Researcher: This site on a DUF4440 domain-containing protein mixes exposed valines and leucine with acidic and basic side chains, so a nanobody must cover greasy surface while accommodating both charges.

The target sequence is: MNPYLQEVIDLHEQIEALFRSGEAQVEGMVERFHPDFSMITPSGVEVGLQDVAVLFAQRAGSQPGLSIELTELQALAQWPDGALIRYRETHRRPGQDATTRISTALFSLQGDQVLWRHLHETWAA

The starting nanobody is: QVQLVESGGGLVQPGGSLRLSCAASGFSVGDFAMTWVRQAPGKGPEWIAVISDRGVIYRTDSTKGRFTISRDNAKNTLYLQMTSLKPEDTALYYCAKVRIDEDDNFTRYRGPGTQVTVSS

Modeller: All structures and binding effects here are computed, not measured. Numbering runs sequentially along each chain, without an antibody scheme.

Researcher: What does A to L at position 33, in the nanobody's CDR1, do?

Modeller: It is predicted to be advantageous, and this design becomes the current lead. Alanine only grazes target V54 and Q58, whereas leucine rests against V54, A57 and Q58, probably filling space beside that helix. Contacts shift elsewhere too: binder D103 gains a hydrogen bond to target W123, while binder S52 loses its hold on target A57.

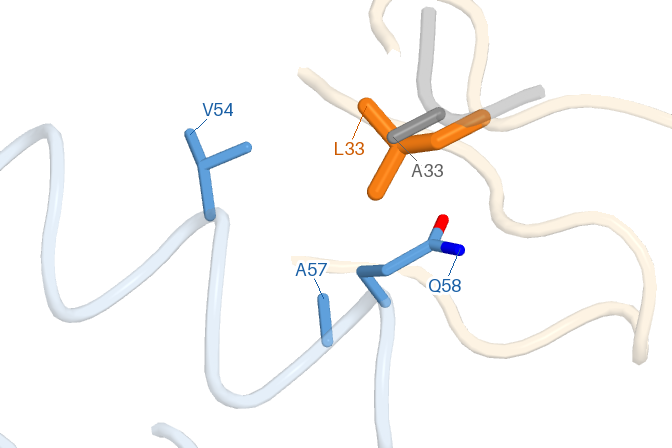
A to L at position 33, with the old side chain gray, the new one orange, and target V54, A57 and Q58 blue. Throughout, dashed lines are the polar contacts of just the one model drawn; the text counts only contacts that most of the models share.

Researcher: And L to G at position 33?

Modeller: The calculation disfavors it, so leucine stays. Glycine gives up the packing and retains only a faint touch on target Q58, which supports the idea that this space needs filling.

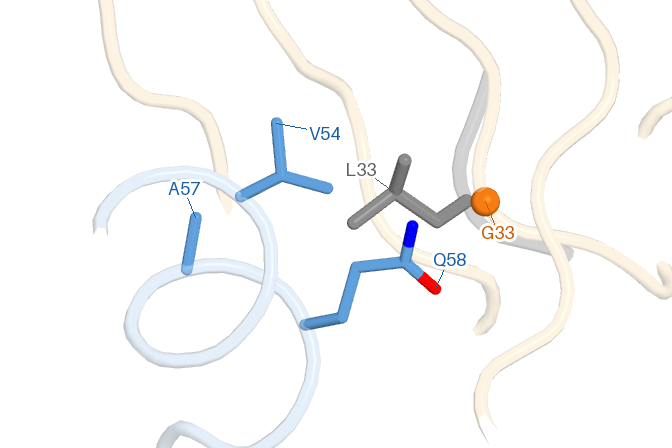
L to G at position 33, beside target V54, A57 and Q58.

Researcher: How does E to K at position 102, in CDR3, fare?

Modeller: It is predicted to be damaging. The glutamate has a backbone hydrogen bond with target R101, while lysine merely brushes target R59, R101 and W123. Placing a positive charge near those arginines may add to the cost.

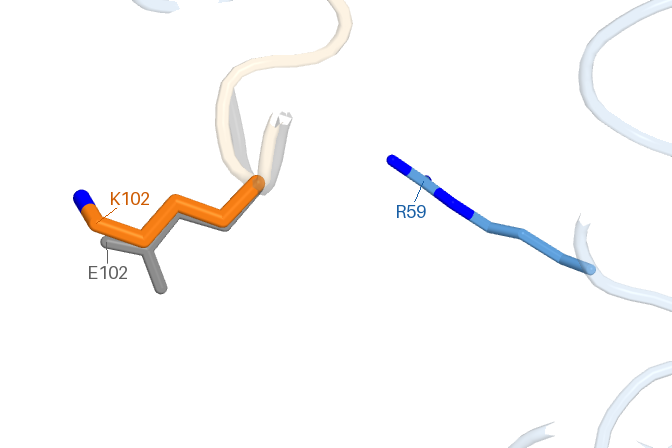
E to K at position 102, with target R59.

Researcher: What about D to W at position 103, next along the loop?

Modeller: This design is strongly disfavored. Aspartate's hydrogen bond to target W123 gives way to tryptophan packing against target T41, V52 and L55. Meanwhile, binder D104 loses contact with T41 and L55, and binder D101 loses its backbone hydrogen bond to target R59. The large ring seems to displace its neighbors.

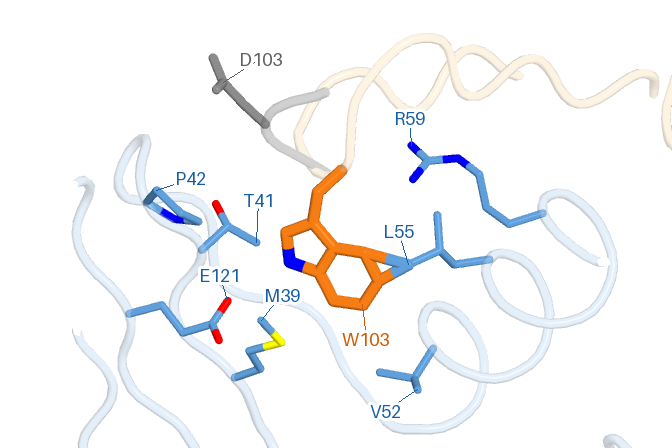
D to W at position 103, among target residues including T41, V52, L55 and R59.

Researcher: And D to Y at position 103?

Modeller: Tyrosine is predicted to be damaging relative to the current lead. It makes a backbone hydrogen bond with target S43, but the bond to target W123 is gone. An aromatic ring may be awkward in this part of the loop.

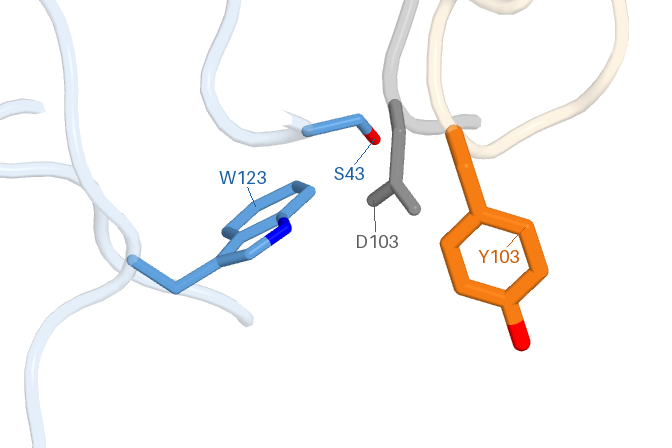
D to Y at position 103, with target S43 and W123.

Researcher: In CDR2, what happens with Y to N at position 58?

Modeller: That is predicted to be severely damaging. Tyrosine lies across target V26, E27, V30 and A53, a largely nonpolar helical patch suited to a broad ring. The asparagine design cannot be placed reliably on the target, so lost packing is only an inferred explanation.

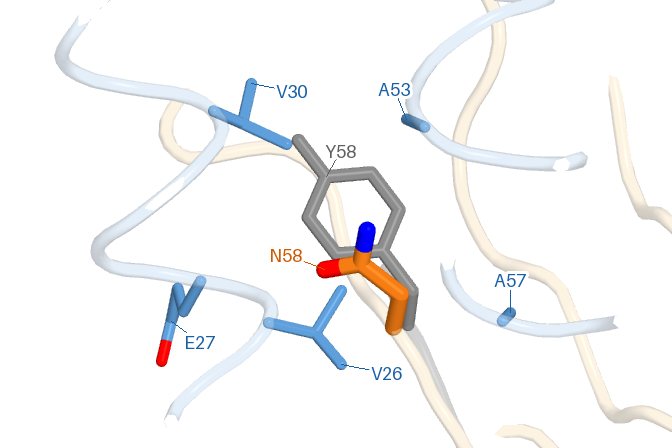
Y to N at position 58, with target V26, E27, V30, A53 and A57.

Researcher: What does D to A at position 103 give?

Modeller: It is predicted to be tolerated, with no real change, and the current lead keeps aspartate. Alanine packs against target W123 in place of the hydrogen bond. That bond therefore looks dispensable, pointing to bulk as the trouble with tryptophan and tyrosine.

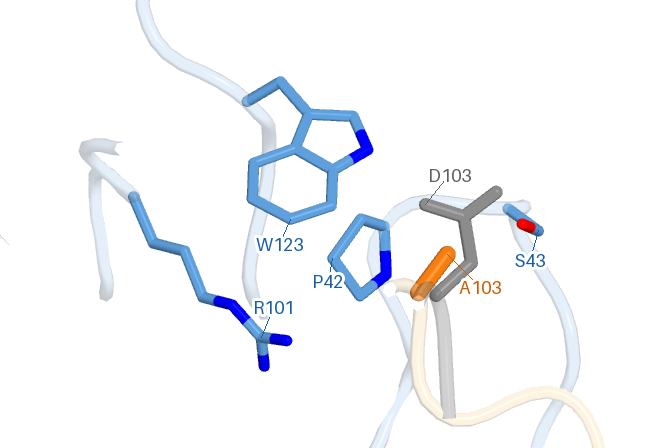
D to A at position 103, with target P42, S43, R101 and W123.

Researcher: And D to F at position 103?

Modeller: The calculation disfavors it. Phenylalanine trades the hydrogen bond to target W123 for packing on that residue and a backbone hydrogen bond with target S43. Those contacts alone do not explain the result, though it fits a dislike of large rings here.

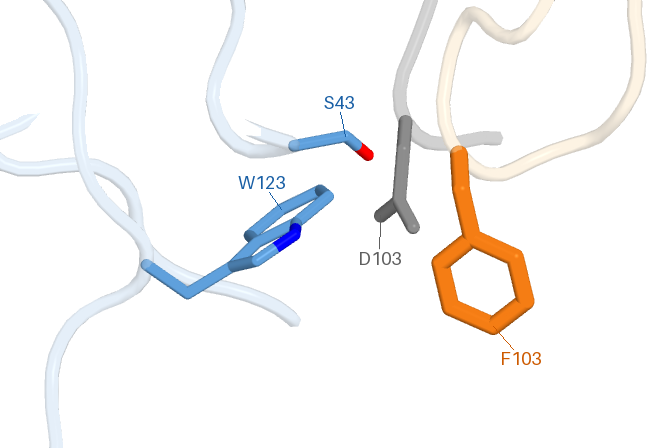
D to F at position 103, beside target S43 and W123.

Researcher: How about V to I at position 98, near the start of CDR3?

Modeller: This mutation is predicted to be damaging. Valine has no persistent target contact in the current lead, and isoleucine scarcely reaches target V54. The interface offers no clear reason for the penalty.

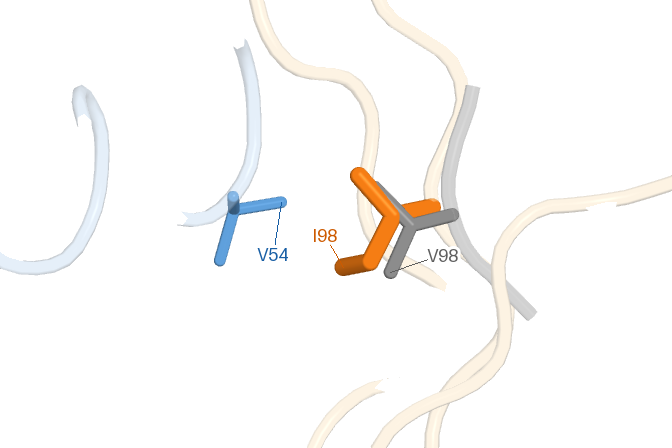
V to I at position 98, with target V54.

Researcher: What comes of combining V to F at position 29, in CDR1, with R to Y at position 108, in CDR3?

Modeller: The pair is favored by the calculation, and both mutations enter the current lead. Position 29 makes no lasting target contact with either side chain. At 108, a salt bridge to target D51 becomes a hydrogen bond, which a tyrosine hydroxyl can readily donate to a carboxylate. Binder F106 also gains packing against target L55. Since the mutations arrive together, neither can be credited alone.

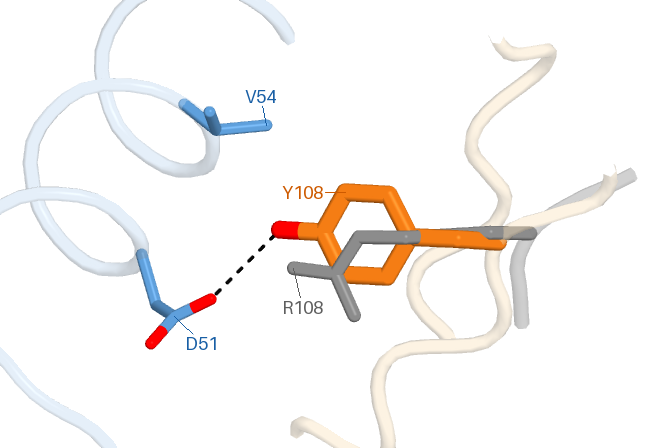
R to Y at position 108, with target D51 and V54.

Researcher: What about E to D at position 102?

Modeller: It is predicted to be tolerated, without gain, so glutamate remains. Both acids sit at the fringe, glutamate skimming target R59, R101 and W123, and aspartate just R101 and W123. Taken with lysine, this suggests charge matters more than length.

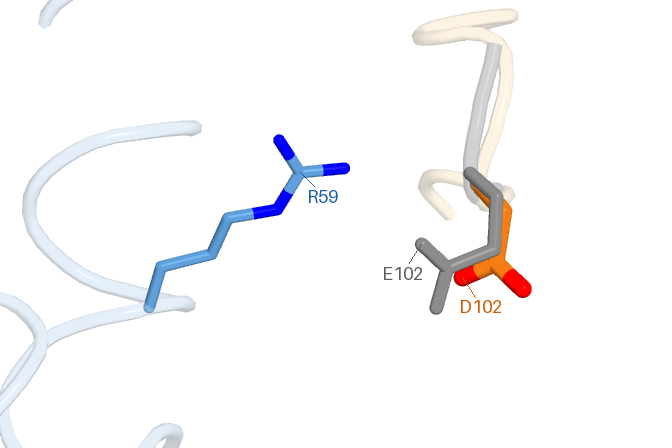
E to D at position 102, with target R59.

Researcher: And Y to D at position 58?

Modeller: The design is disfavored. Aspartate keeps contact with target V26 but loses E27, V30 and A53. A short acid probably covers this patch poorly and may be repelled by E27. A hydrogen bond gained between binder R54 and the backbone of target A60 does not compensate.

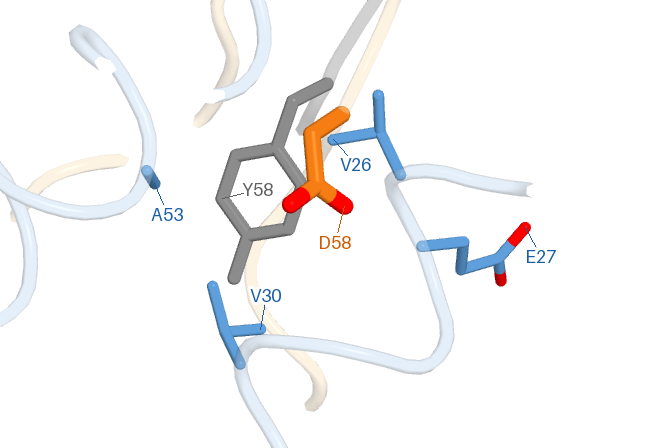
Y to D at position 58, with target V26, E27, V30 and A53.

Researcher: How does F to M at position 106, in CDR3, compare?

Modeller: It comes out as neutral in the calculation and is not carried forward. Methionine preserves phenylalanine's packing against target D51, V54 and L55 but misses V47. Nearby, binder N105 gains contacts with target T41 and V45, while binder D104 loses T41. An aromatic ring appears unnecessary here.

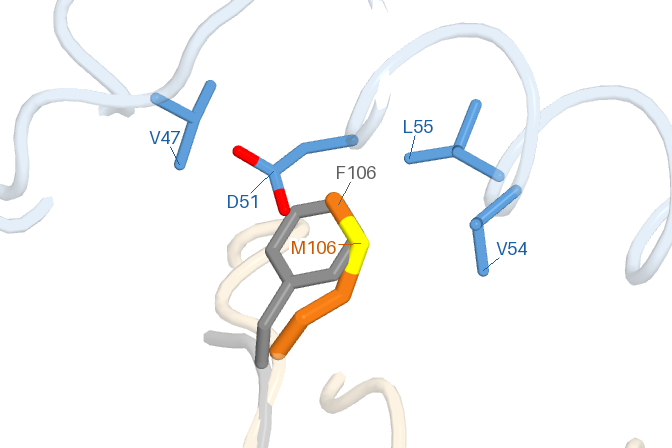
F to M at position 106, with target V47, D51, V54 and L55.

Researcher: What does L to Y at position 33 do?

Modeller: It is predicted to be highly damaging. Leucine fits against target V54, A57 and Q58, but with tyrosine no trustworthy arrangement of the complex emerges. Plausibly, the space that glycine and alanine underfill is too tight for this ring.

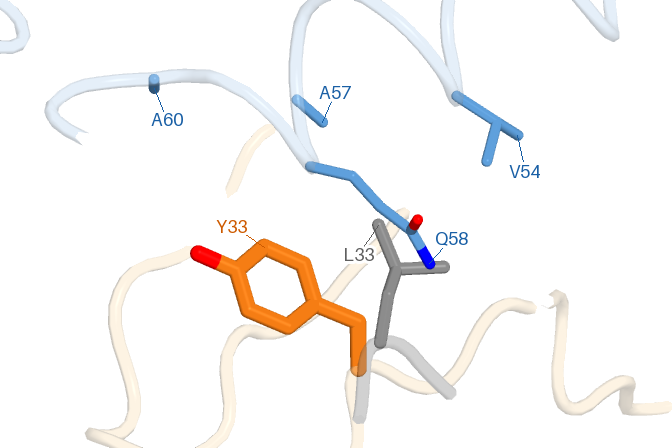
L to Y at position 33, with target V54, A57, Q58 and A60.

Researcher: And F to P at position 106?

Modeller: The calculation favors it, and proline joins the current lead. It retains packing against target V47 and D51 while giving up V54 and L55. Elsewhere, binder I100 gains a backbone hydrogen bond to target Q58, and binder N105 gains a hydrogen bond to target T41 and packing against V45. Proline restricts the backbone and may steady a useful loop shape. The N105 contacts also appear with methionine, so they are unlikely to be the whole explanation.

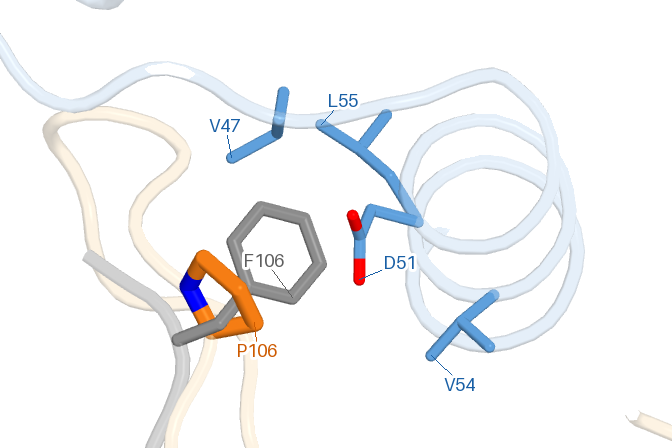
F to P at position 106, beside target V47, D51, V54 and L55.

Researcher: What happens with V to Y at position 98?

Modeller: Tyrosine is disfavored there. Valine now packs against target V54; tyrosine does too and adds a hydrogen bond to target D51. However, binder Y108 loses its own bond to D51, suggesting that the tyrosines compete for one partner.

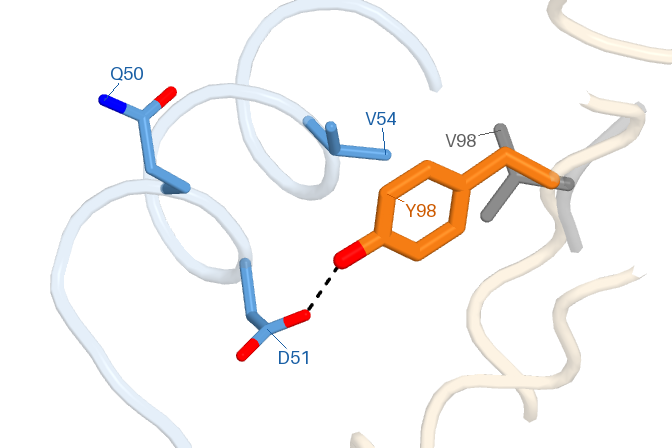
V to Y at position 98, with target Q50, D51 and V54.

Researcher: And R to T at position 99 together with E to D at position 102, both in CDR3?

Modeller: The combination is predicted to be tolerated but no better, leaving the current lead unchanged. Arginine only grazes target Q58, threonine has no stable contact, and position 102 stays peripheral. Binder W47 gains a backbone hydrogen bond to target Q50, while binder I100 loses its bond to target Q58 and binder D104 its packing against target T41. These shifts may offset each other.

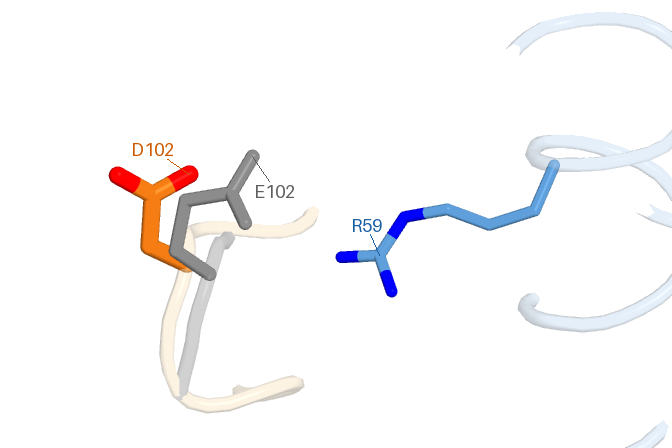
E to D at position 102, shown with target R59.

Researcher: Which design is best overall?

Modeller: It is the one combining V to F at position 29, A to L at position 33, F to P at position 106 and R to Y at position 108. The calculation strongly favors it over the starting nanobody, and its interface is predicted with confidence.

Its sequence is: QVQLVESGGGLVQPGGSLRLSCAASGFSFGDFLMTWVRQAPGKGPEWIAVISDRGVIYRTDSTKGRFTISRDNAKNTLYLQMTSLKPEDTALYYCAKVRIDEDDNPTYYRGPGTQVTVSS

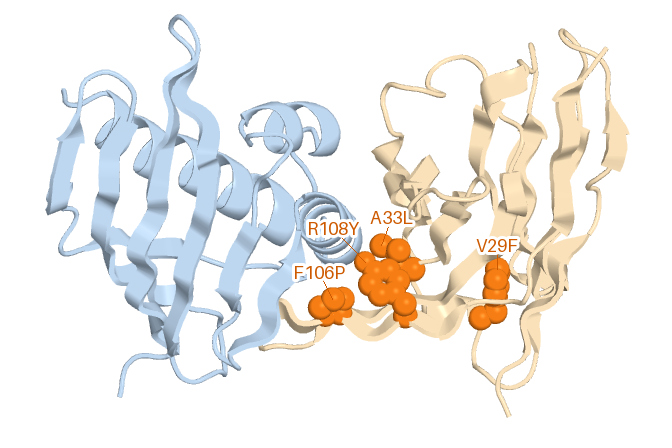
The final complex, with the target pale blue, the binder pale orange, and side chains that differ from the start as orange spheres.

Researcher: So what does this target want from a binder?

Modeller: The predictions favor well-sized side chains against its helices: leucine at binder position 33 for target V54, A57 and Q58, tyrosine at 58 for the patch around target V26 and V30, and a compact valine at 98. In CDR3 they also favor proline at 106, an acid at 102, and a small residue such as aspartate or alanine at 103. Binder Y108 hydrogen-bonds to target D51, though its predicted benefit is seen only together with binder F29.

Other binder residues support the modelled interface but are never varied: I100 packs against target V54, L55 and Q58, D104 forms salt bridges with target R59 and R101, and N105 hydrogen-bonds to target T41 and S43.

On the binder, the predictions argue against glycine or tyrosine at 33, short polar residues at 58, larger side chains at 98, lysine at 102 and aromatic rings at 103. They also suggest that a new contact is worth little if it costs a neighboring residue its own.